A lysine at the end of a helix was the most distinctive residue of the site, approached by both the loops and the framework of the starting nanobody. The target was a predicted metal-binding protein. All structures were computed models of the complex, and all binding outcomes were predictions rather than measurements.

Target sequence: MGMKIGILHCLEATKVCAGCGCLDAFNLKKGSFTEYAKDDVLAAYFTCNGCKKQNCASPKEDKGMIEKVKRLQSEGIDVVHVGVCCENADGGFCERIEEIVEMIELKGIQIKNRTHV

Starting nanobody: QVQLQESGGGLVQAGGSLRLSCAASGSIDDDPDYGWYRQAPGKEREFVATIDEDGSPNYADSVKGRFTISRDNAKNTVYLQMNSLKPEDTAVYYCAVFDFRTGEEIILRIYWGQGTQVTVSS

Modelled complex:
């Protein structure tokens, strides 16, 4: 029985990012995905829904994000990797991503950092 | 506001069983999810189990097959049946309620209990 993996990535980055790096890394078991086996599958690929620039409510007030987190658990997602596009220039996550990560972890889903690196 | 009261903790020999209860009081507007978490001395809080509004459970690998989460919606109470206890299960156990408000807007609020000590001696 294989693991189900998700990737959380930055909505703002999707304006220019087609996801190729993250998907190649998973498909070829490179970067942060080197420990996964052939029968492990990518089962979720989702964004933070936006940030203060898009005038988004906090994740706990964001019906869409609440539903995404419930769906991750009900679909049996085992681990979510947070893409490098979610990091600040200083290497930490933005406040919104940190809150989303907490919501996911409270549902028993493991968080791992990064994708193609 | 929601208040949570855990009970059922205590001292037990390895291989024994305990049943934890957590009763929620106050106004709960929607069908909530419940969870159990634990924190051992010197460690971060860890996920133990959740149960959703439909009664579907989810377990940490370390407790699967030994612990059973259940809920009684009429009493707003969640339970954790812990069997085949090991010294590694020693921790303070916390319940949580994931409450979704629907009046003015959708807001998830997470309420935590005060914790109950479980000690498993070898």
């Amino acid at each position: 029985m294989g693991m189900k993996i998700g990737i959380l990535h930055c909505l703002e980055a999707t304006k220019v990012c087609a996801g190729c790096g993250c998907l190649d890394a998973f498909n070829l078991k490179k970067g942060s995905f080197t420990e996964y086996a052939k029968d492990d599958v990518l089962a979720a690929y989702f964004t933070c829904n936006g940030c203060k620039k898009q005038n988004c409510a906090s994740p706990k007030e964001d019906k869409g994000m609440i539903e995404k987190v419930k769906r991750l658990q009900s679909e049996g997602i085992d681990v979510v990797h947070v893409g490098v596009c979610c990091e600040n220039a200083d290497g930490g996550f933005c406040e919104r991503i940190e809150e989303i990560v907490e919501m996911i972890e409270l549902k028993g889903i493991q968080i791992k950092n990064r994708t193609h690196v | 506001q929601v208040q949570l009261q855990e009970s059922g903790g205590g001292l037990v020999q390895a291989g024994g069983s305990l049943r934890l209860s957590c009763a929620a009081s106050g106004s709960i507007d929607d069908d909530p999810d419940y969870g159990w978490y634990r924190q051992a001395p010197g460690k971060e809080r860890e996920f133990v189990a959740t149960i959703d509004e439909d009664g579907s459970p989810n377990y940490a690998d370390s407790v699967k097959g030994r612990f059973t989460i259940s809920r009684d919606n009429a009493k707003n109470t969640v339970y954790l049946q812990m069997n085949s206890l090991k010294p590694e299960d020693t921790a303070v156990y916390y319940c949580a309620v994931f409450d979704f408000r629907t009046g003015e807007e959708i807001i998830l609020r997470i309420y935590w209990g005060q914790g109950t000590q479980v000690t498993v001696s070898s």

Numbering ran sequentially along each chain, without an antibody scheme, and residues belong to the binder unless marked as the target's. Initially, D33 in CDR1 formed salt bridges with that lysine, target K107, and with target K70. Framework residues Y37 and F47 lay against the target's L106 to G108 stretch, CDR2 faced target Q73, and CDR3 reached target K60 to K70. Each variant was made from, and compared with, the working design, the most favorable up to that point.

T50S in CDR2 was predicted to be unfavorable for binding. T50 had hydrogen-bonded to target Q73, and the serine variant could not be placed reliably. Serine keeps the hydroxyl, so the missing methyl may have helped orient it.

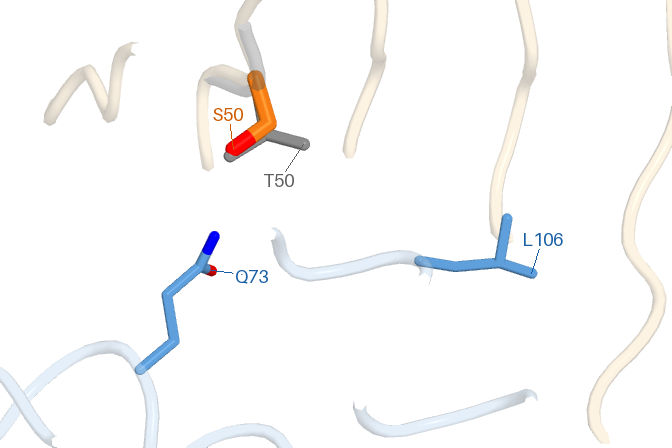
T50S near target Q73 and L106, overlaid on the earlier pose, with the old side chain gray, the new one orange and target residues blue. Throughout, dashed lines are the polar contacts of just the one model drawn; the discussion ignores those that don't recur across predictions.

D52N in CDR2 with I106P in CDR3 greatly boosted predicted affinity, and both entered the working design. D52 had lacked a stable contact, whereas N52 rested against target Q73; P106 met target K63 as isoleucine had. New hydrogen bonds joined the S56 backbone to target Q73 and N58 to the target K107 backbone. A neutral amide may have suited the glutamine better, and proline may have stiffened CDR3, but their contributions were not separated.

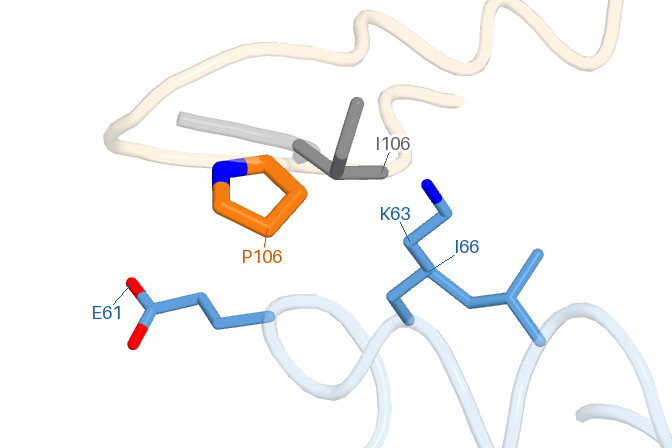
I106P beside target E61, K63 and I66.

In the prediction, I51L and P57E in CDR2 with I110L in CDR3 made binding much weaker. L110 settled against target L106, but positions 51 and 57 lost their marginal contact with target Q73. Although N52 gained a hydrogen bond to that glutamine, those from S56 and N58 disappeared, suggesting a disturbed CDR2.

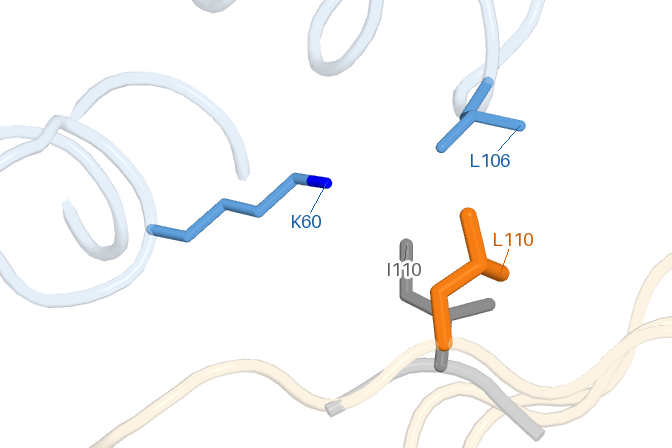
I110L beside target K60 and L106.

S56N in CDR2 with F100Y and I107K in CDR3 seemed to leave modeled affinity intact, and the working design was retained. Y100 added a hydrogen bond to target K107, and binder K107 formed a salt bridge with target E61. However, position 56 lost its backbone hydrogen bond to target Q73, and N58 also left that residue. Gains and losses may have canceled.

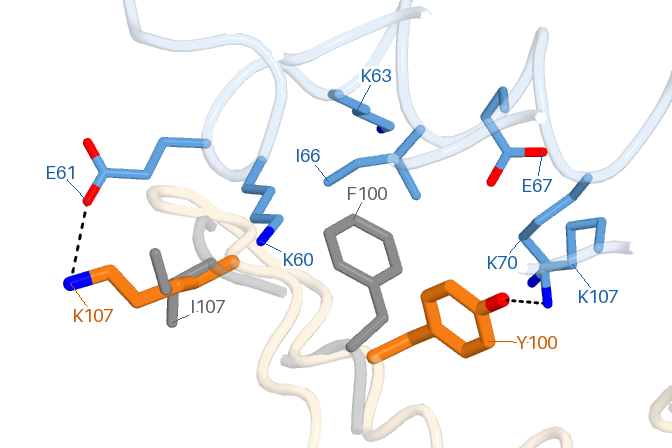
F100Y and I107K among target E61, I66, K70 and K107.

F98I in CDR3 was computed to be strongly unfavorable for binding. The phenyl ring had lain against target L106 and K107, and no dependable pose emerged without it. A smaller, branched side chain probably could not cover both the leucine and the lysine's hydrocarbon stem.

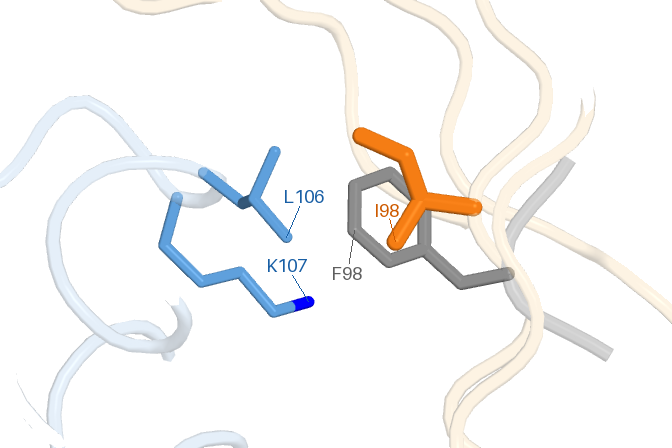
F98I beside target L106 and K107.

The I51P, N52D and F100H mutations together severely compromised predicted affinity. P51 remained peripheral, D52 only grazed target Q73 and S74, and S56 and N58 lost their hold on target Q73. F100 had lain against target K63 and I66, whereas the smaller, more polar histidine only brushed target I66 and K70. Either loop could have been responsible.

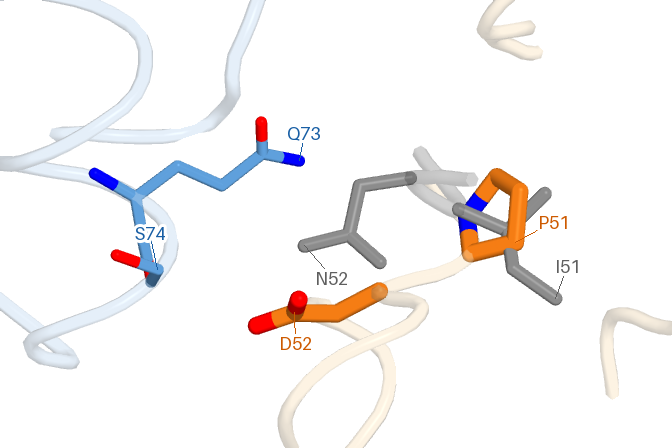
N52D and I51P near target Q73 and S74, with the old binder overlaid on the new pose.

According to the prediction, S56N alone made binding much weaker. Serine had touched target S74 and hydrogen-bonded through its backbone to target Q73. Asparagine kept neither interaction, and N58 also left the glutamine. Since the earlier combination had tolerated S56N, its cost apparently depended on other residues.

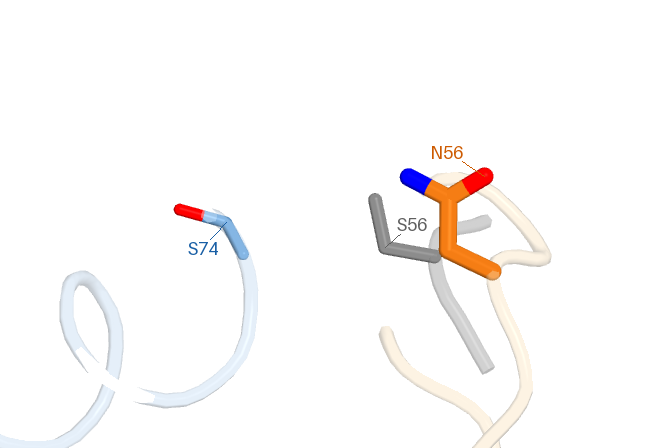
S56N beside target S74.

D54S in CDR2 appeared to diminish modeled affinity sharply. The aspartate had only skimmed target S74, yet its replacement also broke the contacts of S56 and N58 with target Q73. D54 may have supported the loop's shape, as aspartates often do in turns.

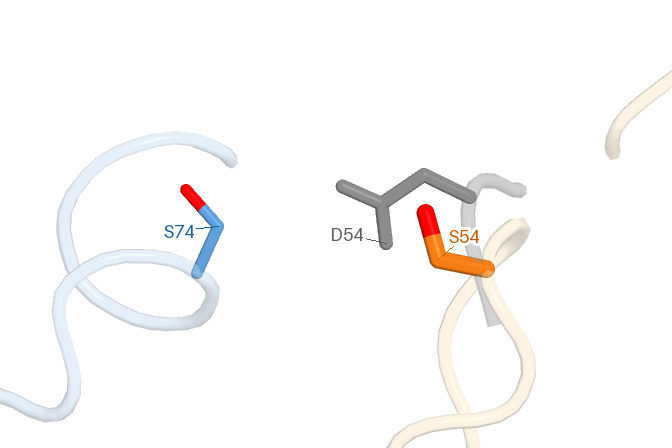
D54S beside target S74.

N52E with N58V, both in CDR2, was predicted to be highly unfavorable for binding. Both asparagines had touched target Q73, and N58 had hydrogen-bonded to the target K107 backbone, which a valine side chain cannot do. The variant yielded no trustworthy pose, leaving the cause unresolved.

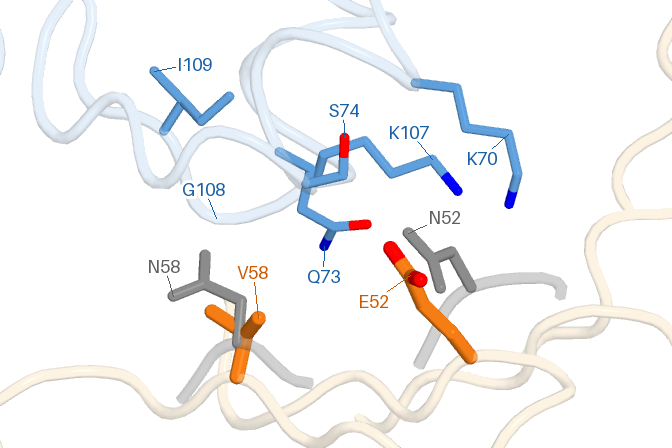
N58V and N52E near target Q73, S74, K107 and G108.

The S56N, N58Y and F98I mutations compromised computed affinity. N56 lost contact, Y58 touched target Q73 without bonding to the target K107 backbone, and I98 reached only target L106. The pose shifted, giving N52 a hydrogen bond to target Q73 but breaking the one from T50. New CDR3 contacts with target I66 and K107 apparently did not compensate.

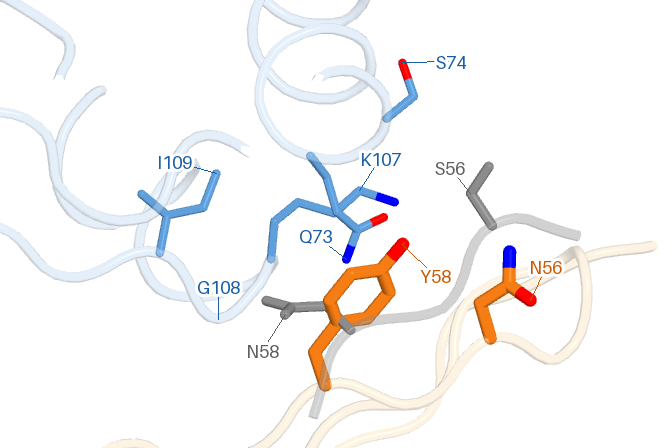
N58Y and S56N near target Q73, S74, K107 and G108.

In the prediction, S56N with the CDR3 mutations F100Y and L108W made binding stronger, and all three joined the working design. L108 had touched target K60 and I66. Tryptophan kept those contacts and the backbone hydrogen bond to target K60, while extending to target V69, M103 and K107. Y100 hydrogen-bonded to target K107, N56 preserved the backbone bond to target Q73, and I107 gained one to target K60.

These gains came despite E53 losing its salt bridge with target K70 and E105 approaching the like-charged target E61. The large indole covering a mostly nonpolar patch was a plausible cause, although L108W was not tested alone.

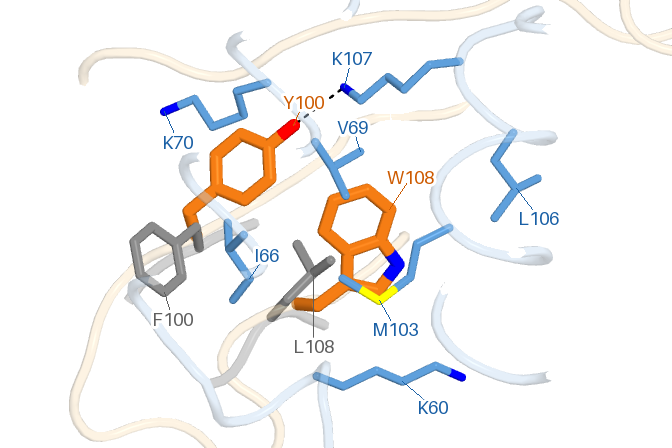
L108W and F100Y among target K60, I66, V69, K70, M103 and K107.

F98D, E105N and W108K, all in CDR3, seemed to diminish modeled affinity drastically. No reliable pose was obtained. E105N removed the charge near target E61, but the other mutations replaced aromatic rings with charges that were probably costly to bury against target L106, I66 and M103.

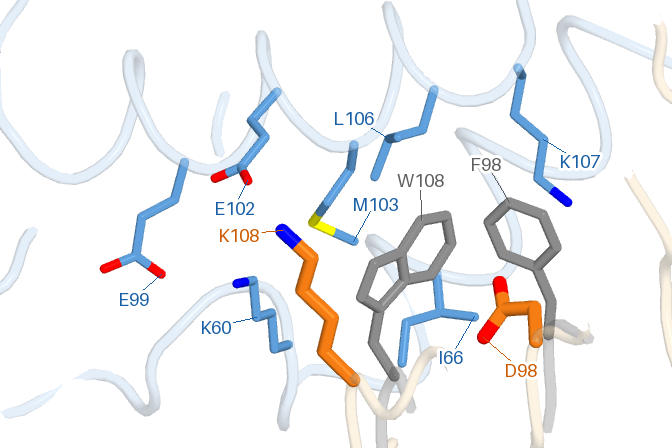
W108K and F98D near target I66, M103, L106 and K107, overlaid on the earlier pose.

P57A in CDR2 was predicted to be favorable for binding and was carried into the working design. Proline had by then no persistent target contact, and alanine only brushed target Q73. The contacts did not explain the gain, though a less constrained backbone may have helped.

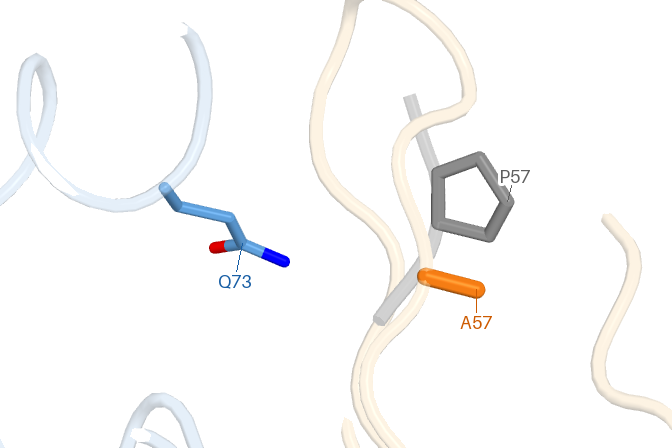
P57A beside target Q73.

The F98I and I107K mutations compromised predicted affinity. Binder K107 formed a salt bridge and a backbone hydrogen bond with target E61, but lost isoleucine's contact with target I66. I98 again reached target L106 without target K107. Extra contacts with target L106 from W108, I110 and W112 apparently did not make up the difference.

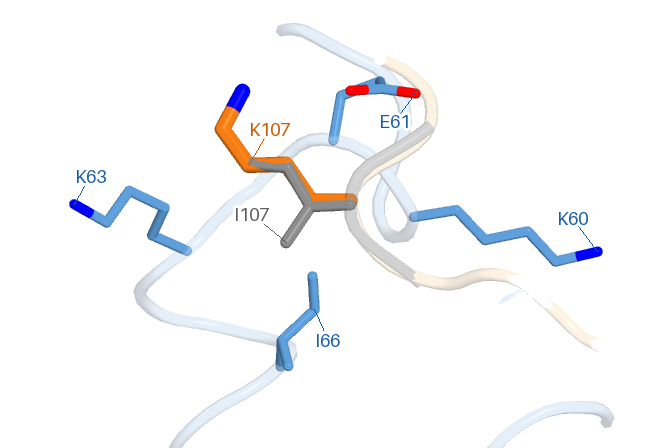
I107K among target K60, E61, K63 and I66.

According to the prediction, N56G with I107P made binding weaker. N56 had hydrogen-bonded to target Q73 and the target S74 backbone, whereas glycine only grazed the glutamine. Proline, which lacks an amide hydrogen, stayed against target E61 and I66 but lost the backbone bond to target K60. Either loss could have mattered.

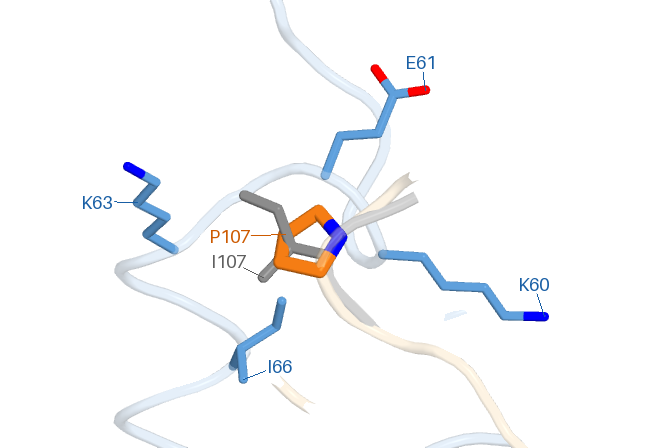
I107P among target K60, E61, K63 and I66.

F98I, I107K and W108L appeared to diminish modeled affinity. I98 again missed target K107, and L108 gave up the tryptophan's reach to target V69, M103 and K107. Binder K107 paired with target E61 but lost the backbone bond to target K60. F98I with I107K had already been unfavorable, so the cost of W108L remained uncertain.

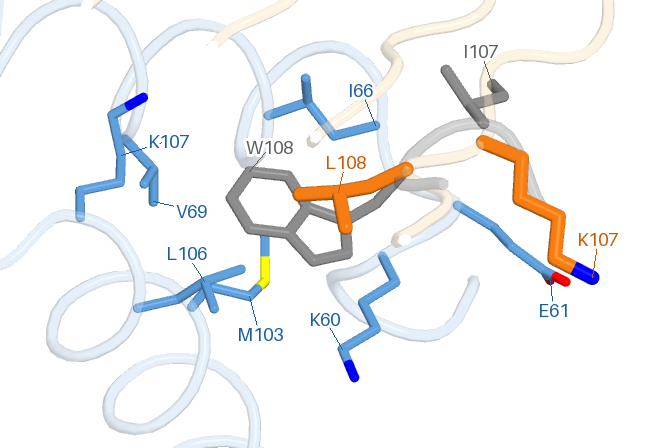
W108L and I107K among target K60, E61, I66, V69, M103 and K107.

I107K alone was computed to be neutral for binding and was not retained. Isoleucine had touched target E61, K63 and I66 and bonded to the target K60 backbone. Lysine only skimmed target K60 and I66, without a salt bridge. The contacts did not explain this tolerance, but the result pointed to F98I as the likelier liability where both had been combined.

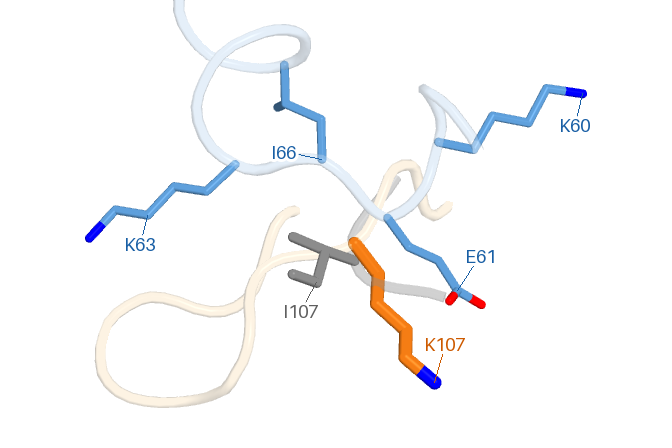
I107K near target K60, E61, K63 and I66.

The best design overall carried D52N, S56N, P57A, F100Y, I106P and L108W. It was predicted to bind far better than the starting nanobody, with moderate confidence in the modeled interface.

Final sequence: QVQLQESGGGLVQAGGSLRLSCAASGSIDDDPDYGWYRQAPGKEREFVATINEDGNANYADSVKGRFTISRDNAKNTVYLQMNSLKPEDTAVYYCAVFDYRTGEEPIWRIYWGQGTQVTVSS

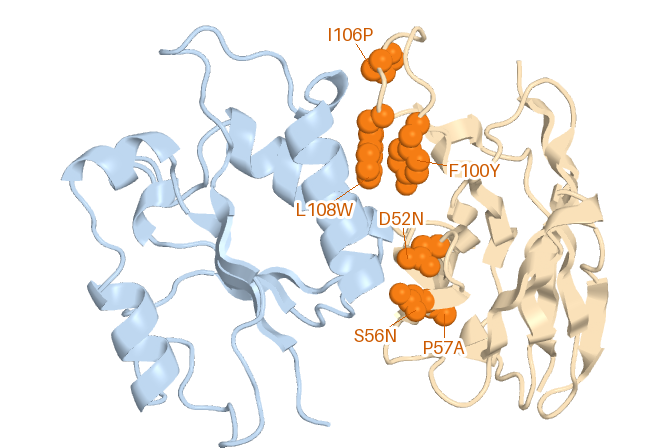
The final complex, with the target pale blue, the binder pale orange and side chains that differ from the start as orange spheres.

The predictions favored aromatic cover of the target's nonpolar surface: F98 against target L106 and K107 and, as a combination, Y100 against target I66 and K70 with W108 reaching target V69 and M103. Around them, D33 paired with target K107, Y37 and F47 met target L106 to G108, and the backbone at 107 and 108 bonded to target K60. Near target Q73 and the target K107 backbone, the models favored the neutral polar side chains of T50, N52 and N58, supported by D54 and A57, with asparagine at 56 acceptable only in some combinations. They disfavored shortening T50, replacing F98 or D54, and combinations that put acids at 52, charges at 98 and 108, or proline at 107. A lysine facing target E61 brought no predicted benefit.